A nanobody against a bacterial SCP orthologue domain

The target was a bacterial SCP orthologue domain-containing protein from Actinomycetes.

Target sequence: MRDAVRVLLGALADLAPGRSVEVRVPPYGAIQCVAGPRHTRGTPPNVIETDPRTWIDLATGRSSWADAVNSGRVRASGNRADLTPYLPLAGRTPTAGAAGEA

Starting nanobody, numbered sequentially like the target: QVQLQESGGGVVGPGGSLRLACAFSGRNVYILSVAWFRQTPGEERDFVAAINLILGDTSYGDFVEGRFTITRDNAKNTVNLQMNFLKPEDTADYYCAATRLLSRRPQPDYWGQGTQVTVSS

The predicted pose of the binder on its target:
């Protein structure tokens, strides 16, 4: 679980580089991501916090952002704390059909 | 950039076993899955097996019928294919392939050079 959480967080940081949003998945990691204004003194930070299982489900497409927020599995605060544009991160594992083009 | 290196191919009698390994390397690239394909001359590549490195689930081509097992060795950045009860029809070049985590294409992004497996009758 730790390795999967960290890999997926790293992939999000690569997909959406920036310092405007912090994503925390205790106890395994946190990253900053998403282009835009960085947090400045006197403004609310953009913070997303979730548990490891929920993070993996979001990143692999087994759960939607909206469902996770509405059910309380994700805590999101700040105007830019919305990962919908970047989820899911993971693509599909190839199968027999994928071999035909290689 | 990812580099894939197959090893473990060779010549074996019918009913024998071989263990193929796919070592993958590359920093700053996240890999979703590793798969094995095989090819005989003049044919298209056939899907053999795949493992999802994030979820850990596996899949196999129909012809495998429980004879092959794909596993991951986290410590060595390798994916192994244990091949048991080998038949002459398993004779082929075996290729390791990898798909990037963020790829949206169904085809693998990286391919190895291949390793020959020969099952002599």

All structures and outcomes below are computed predictions, plausible but never checked by experiment.

The first step changed the nanobody with S33T in CDR1 and I54A in CDR2, and predicted affinity fell sharply. Ser33 had rested against the target's Thr93, and Ile54 against its Leu8; the variant could not be placed reliably at all. Alanine gives up most of a hydrophobic side chain and threonine adds a branch, so either could have spoiled the fit. The starting design remained the template for further changes.

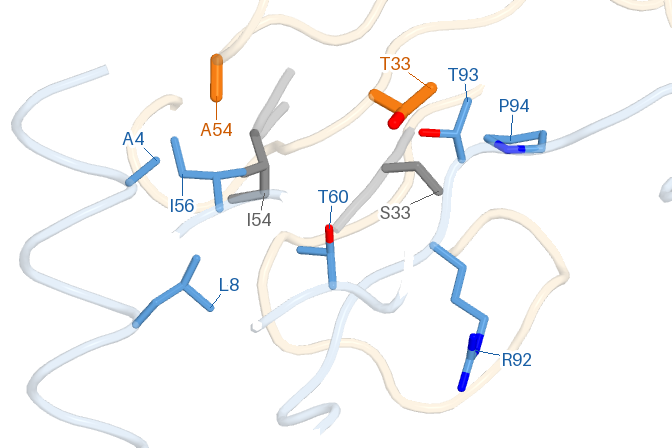
I54A and S33T near the target's Leu8 and Thr93, with old side chains in gray, new ones in orange and target residues in blue. Each close-up shows one of several predicted models, with close polar atoms joined by dashes; the text counts only contacts that most of the models share.

Step 2 combined Y30K in CDR1 with N52Q in CDR2. The variant was predicted to bind more weakly and was set aside. Tyr30 had covered Val7, Gly10 and Ala11 on a target helix. Lysine gained a salt bridge to the target's Asp14 but left Val7, while Gln52 only grazed Thr93, to which asparagine had hydrogen-bonded. Contacts with the target's Leu89 and Arg92 also lapsed, and these losses apparently outweighed even another new salt bridge, from binder Asp57 to target Arg62.

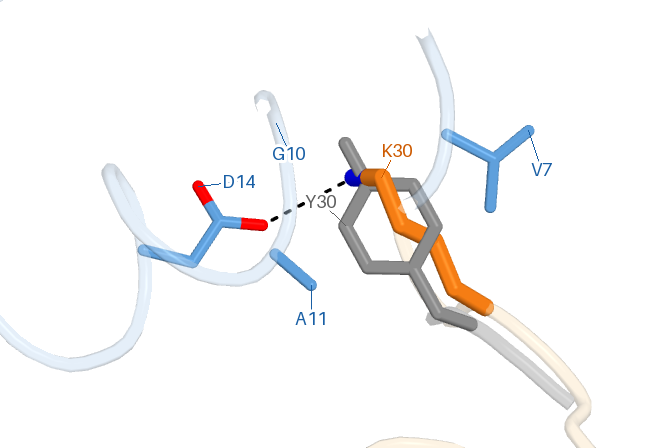
Y30K beside the target's Val7, Gly10, Ala11 and Asp14.

With S33K and the CDR3 change L102F, step 3 lowered predicted affinity steeply. Phe102 met the same target residues as leucine had, Ala11, Leu15 and Leu89, but Lys33 found no lasting partner. The nanobody shifted, gaining hydrogen bonds through its Tyr30 while its Leu32 left the target's Gly91 and Arg92. Either larger side chain might have displaced it. The template was unchanged.

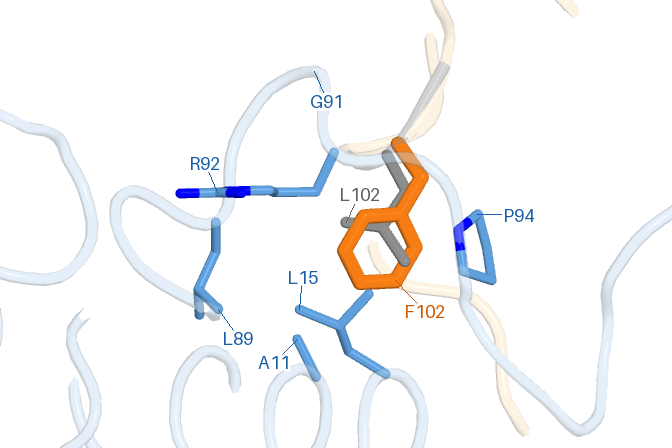
L102F near the target's Ala11, Leu15 and Leu89, with the old binder laid onto the new pose.

Step 4 made N52Y alone, and the nanobody was predicted to bind far more weakly. Asn52 had formed a hydrogen bond with the target's Thr93, whereas the tyrosine variant had no dependable binding position. A large ring probably could not be accommodated beside this target loop, and asparagine stayed.

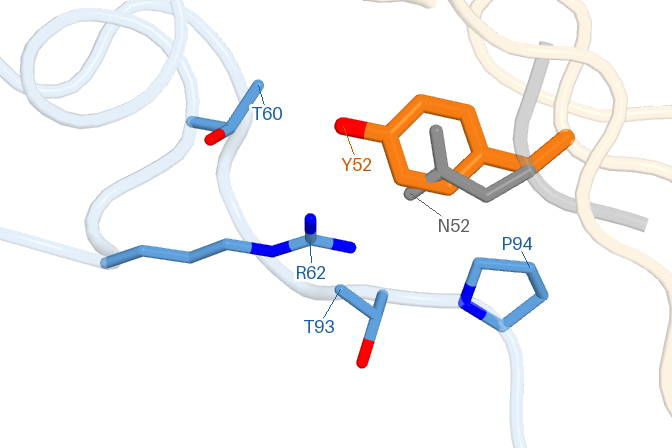
N52Y with the target's Thr60, Arg62, Thr93 and Pro94.

Y30F and the CDR3 change R104W followed in step 5, with a large fall in predicted affinity. Tyr30 had lain on the target helix, and Arg104 had hydrogen-bonded to the backbone of the target's Pro88 and Leu89. The pair removed a hydroxyl at one site and replaced a flexible hydrogen-bond donor with a rigid double ring at the other. No credible complex emerged to show which mattered, and both were dropped.

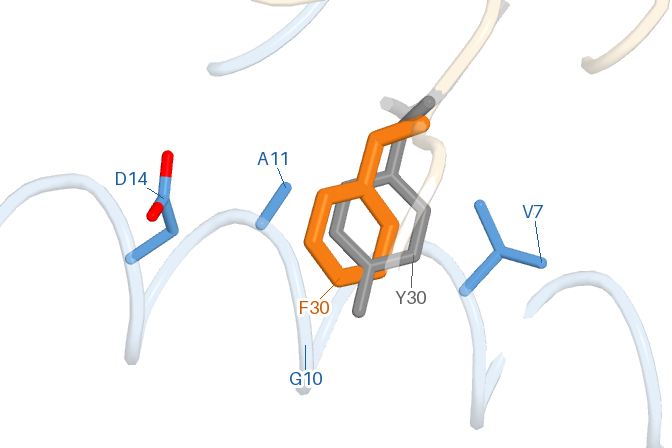
Y30F beside the target's Val7, Gly10, Ala11 and Asp14.

In step 6, L32Y in CDR1 together with N52S gave a variant predicted to bind much more weakly. Leu32 had nestled against the target's Gly91 and Arg92, next to Thr93, the partner of binder Asn52. Tyrosine may have crowded this loop, or serine may have been too short to reach it, but the modelled complex was too uncertain to tell. Neither was kept.

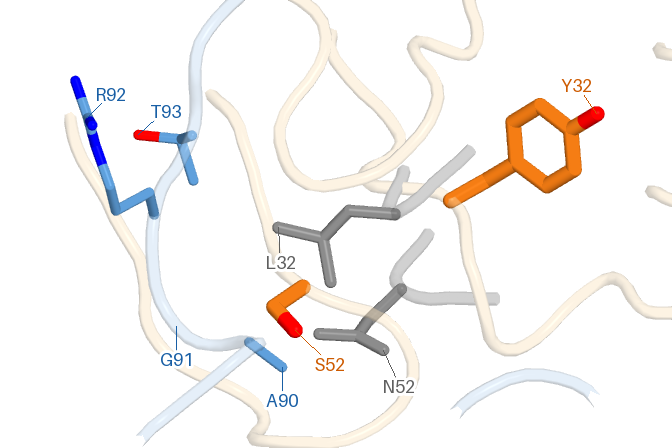
L32Y and N52S along the target loop from Ala90 to Thr93.

Step 7 paired Y30W with R104F, and predicted affinity rose. Trp30 preserved the contacts with the target's Val7, Gly10 and Ala11 and added a hydrogen bond to Asp14; an indole offers both a broad nonpolar face and an NH donor. Phe104 exchanged arginine's backbone hydrogen bonds for packing along the target's Leu89, Ala90 and Gly91. Elsewhere, binder Leu102 gained a backbone hydrogen bond with Leu89, and binder Asn52 lost its bond to Thr93. The gain could not be assigned to either change, and both entered the template.

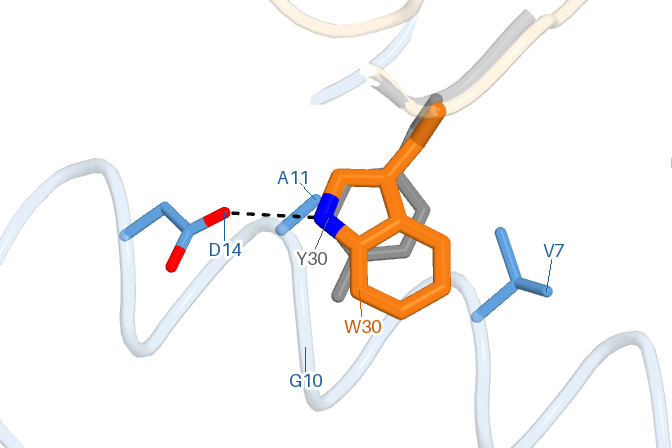
Y30W beside the target's Val7, Gly10, Ala11 and Asp14.

The single change L32I, in step 8, caused predicted affinity to fall steeply. In the template, Leu32 touched the target's Ala90 and Gly91, but with isoleucine no reliable arrangement was found. The two are isomers, which suggested that shape mattered here beyond hydrophobicity: isoleucine branches closer to the backbone. Leucine was retained.

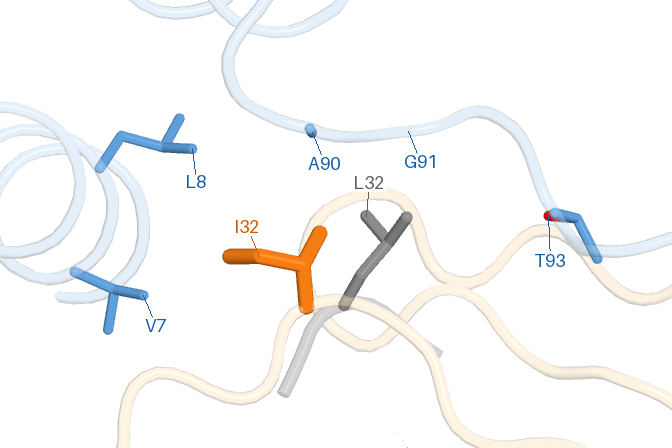
L32I near the target's Val7, Leu8, Ala90, Gly91 and Thr93.

Step 9 introduced N52T and, in CDR3, L101Y. This variant was predicted to bind far more weakly and was discarded. Asn52 by then only brushed the target's Thr93, whereas Leu101 sat among Leu8, Ala11 and Ala90, between the target's helix and loop. A tyrosine could well have overfilled that space, although threonine's share was unknown and the variant's position on the target was unresolved.

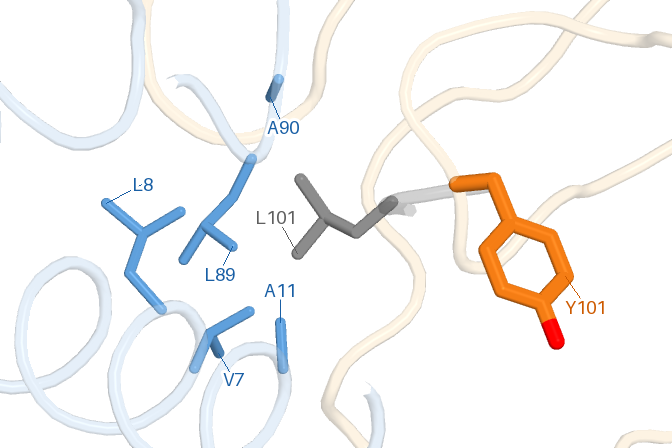
L101Y among the target's Val7, Leu8, Ala11, Leu89 and Ala90.

Under S103R, the CDR3 change of step 10, predicted affinity dropped a long way. Serine and arginine alike made only glancing contact with the target's Gly91, so the contacts did not explain the result. The template kept its serine.

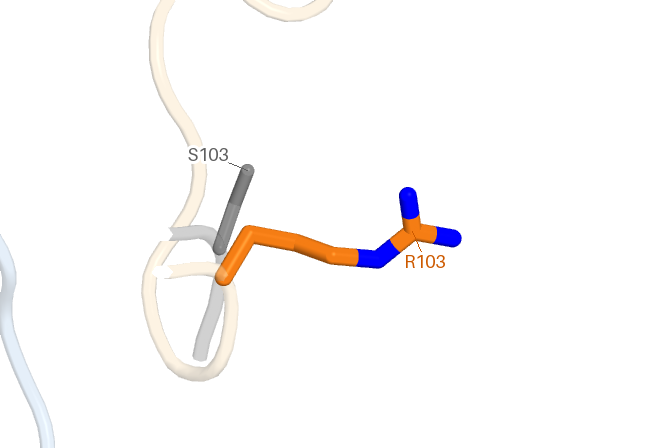
S103R, with no target residue close enough to be drawn.

Step 11 made two CDR3 changes, F104R and Q107F, and the nanobody was predicted to bind more tightly. The restored Arg104 again hydrogen-bonded to the backbone of the target's Pro88 and Leu89. Gln107 had scarcely reached the target's Pro94, but Phe107 lay against Ala96 and Ala98, small nonpolar residues that a flat ring can cover. The binder's framework Phe37 also picked up Thr95 and Ala96, although its Phe47 left Ala96. Both changes were carried forward. The new template differed from the start only by Y30W and Q107F, so Phe104 was not needed for an improvement.

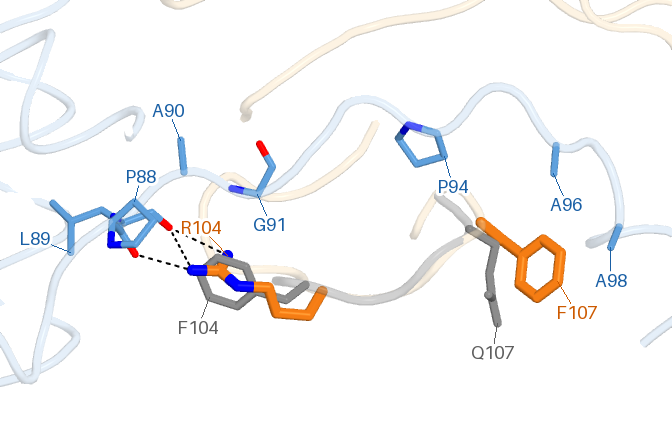
F104R and Q107F near the target's Pro88, Leu89, Ala96 and Ala98.

In step 12, L101V raised predicted affinity. Valine lost leucine's contact with the target's Leu8 but kept Ala11, Leu89, Ala90 and the backbone hydrogen bond with Gly91. Around it, binder Trp30 gained a hydrogen bond to the backbone of Gly10, binder Ile54 reached Ala4, and binder Leu102 regained contact with Ala11. The shorter side chain seemed to let all three CDRs settle closer to the target helix. Val101 joined the template.

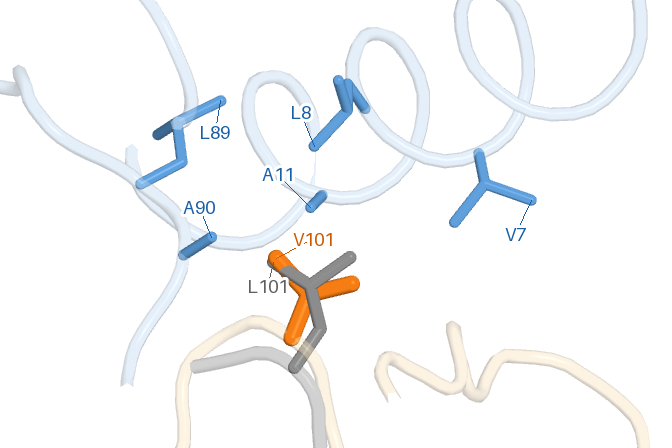
L101V among the target's Val7, Leu8, Ala11, Leu89 and Ala90.

S33R and the CDR3 change R105V made up step 13, and the result was predicted to bind more weakly. Ser33 had both touched and hydrogen-bonded to the target's Thr93; Arg33 held no stable contact. Position 105 stayed marginal with either residue. The nanobody moved, its Phe37 leaving the target's Thr95 and Ala96 and its Arg104 approaching the like charge of the target's Arg92. As with lysine earlier, a long side chain at 33 may have fitted poorly, though neither was tested alone. The template stood.

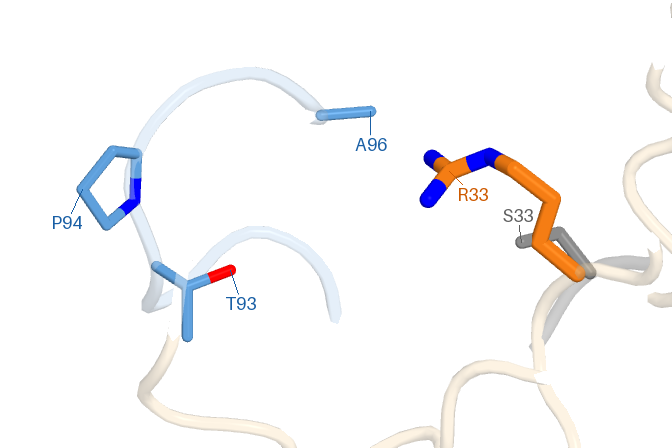
S33R near the target's Thr93, Pro94 and Ala96.

Step 14 joined L32V to S103G, and predicted affinity fell heavily. Leu32 had contacted the target's Gly91 and Arg92, while Ser103 only skimmed Gly91. The variant yielded no trustworthy complex and was rejected. Valine shares isoleucine's early branch and may have been similarly ill-shaped, but glycine could also have loosened CDR3.

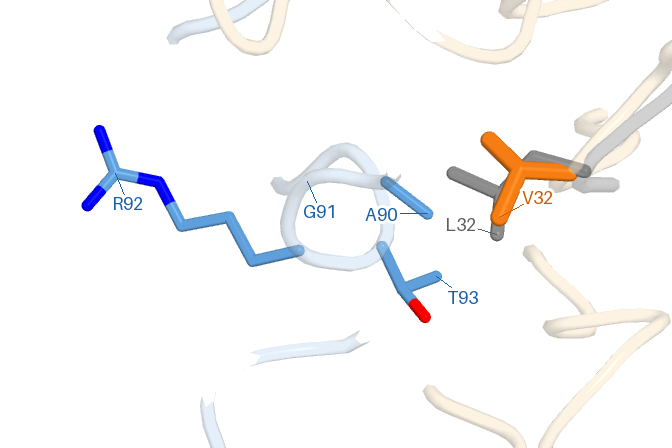
L32V beside the target's Ala90, Gly91, Arg92 and Thr93.

With V101H and R104T, in step 15, the nanobody was predicted to bind much more weakly. Val101 and Arg104 had together held the target loop from Pro88 to Gly91. Histidine brought a larger, polar ring to a nonpolar site, and threonine probably lacked the reach for arginine's hydrogen bonds. The binding position became uncertain, and neither change was adopted.

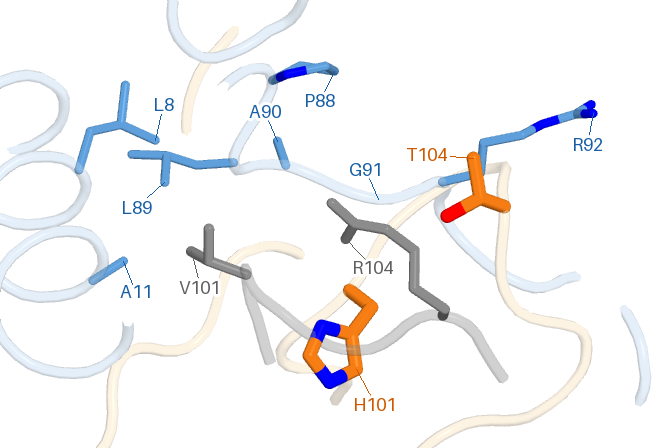
V101H and R104T near the target's Ala11 and Pro88 to Arg92, with the variant laid onto the earlier design's pose.

Step 16 tried L102Y with R104G, bringing a large fall in predicted affinity. Leu102 had occupied the hydrophobic patch formed by the target's Ala11, Leu15 and Leu89. Tyrosine added bulk and a hydroxyl there, while glycine removed the side chain that had bonded to the target backbone. Either could explain why no convincing complex was obtained, and the template was left as it was.

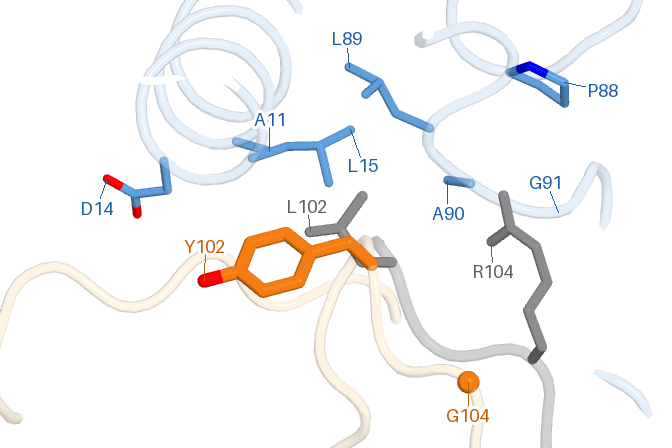
L102Y and R104G near the target's Ala11, Leu15, Pro88 and Leu89.

In step 17, V101L and F107L lowered predicted affinity sharply. Leu101 recovered the target's Leu8, but the binder lost the Trp30 bond to Gly10 and the Ile54 contact with Ala4, both gained with valine. Leu107 touched only the target's Ala98, where phenylalanine had by then spanned Ala98 and Ala99. A salt bridge from binder Asp57 to target Arg62 did not compensate. The fall exceeded the rise of step 12, suggesting that losing the ring also had a cost. Val101 and Phe107 stayed.

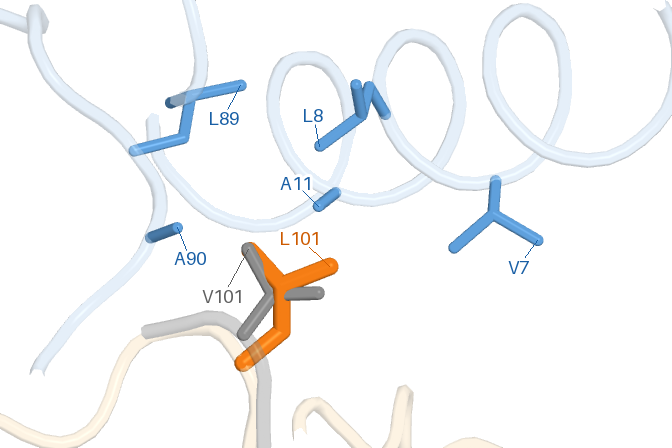
V101L among the target's Val7, Leu8, Ala11, Leu89 and Ala90.

Step 18 made I54Y, and this variant was predicted to bind far more weakly. Ile54 had fitted against Ala4, Val7 and Leu8 on the target helix, whereas the tyrosine variant could not be positioned with any certainty. The site probably suited a medium-sized aliphatic group better than a long ring with a polar tip, and isoleucine was kept.

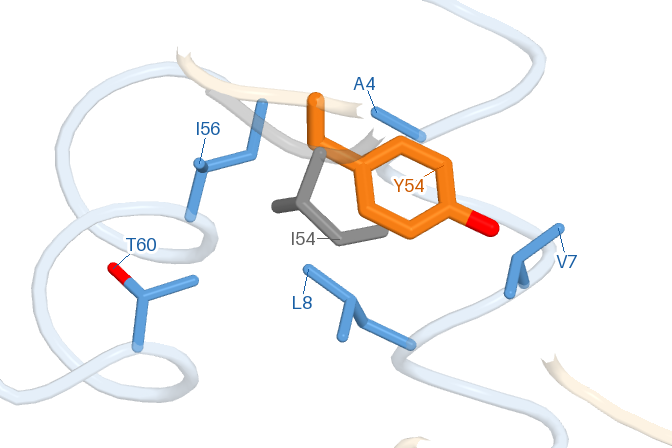
I54Y near the target's Ala4, Val7, Leu8, Ile56 and Thr60.

The best design overall was the template from step 12, carrying Y30W, L101V and Q107F. It was predicted to bind far more tightly than the starting nanobody, and its interface was modelled with confidence.

Final sequence: QVQLQESGGGVVGPGGSLRLACAFSGRNVWILSVAWFRQTPGEERDFVAAINLILGDTSYGDFVEGRFTITRDNAKNTVNLQMNFLKPEDTADYYCAATRVLSRRPFPDYWGQGTQVTVSS

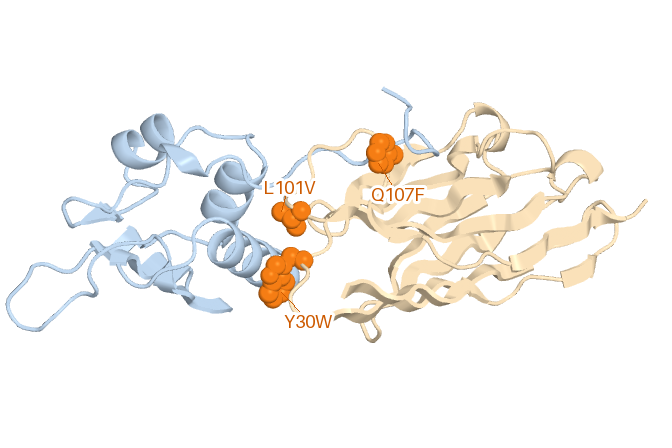
The whole final complex, with the target in pale blue, the binder in pale orange and side chains that differ from the start as orange spheres.

Against this target, the predictions favored close nonpolar packing on the helix from Ala4 to Leu15, combined with a grip on the loop from Pro88 to Ala99. On the helix, the preferred binder had tryptophan at 30, covering Val7, Gly10 and Ala11 and hydrogen-bonding to Asp14, and a medium aliphatic side chain at 54. Between helix and loop, it had a compact valine at 101 and leucine at 102.

Along the target loop, the favored binder residues were leucine specifically at 32, a small serine at 33 to bond with Thr93, and phenylalanine at 107 over the alanines, supported by framework Phe37 and Phe47. Arginine at 104 bonded to the target backbone, although phenylalanine there had also been part of an improved design.

The predictions argued most directly against tyrosine at binder positions 52 and 54, isoleucine at 32 and arginine at 103, each tested alone. Long basic side chains at 33 and rings at 101 or 102 also fared poorly, but only alongside other changes. New salt bridges did not rescue variants that had given up packing and hydrogen bonds elsewhere.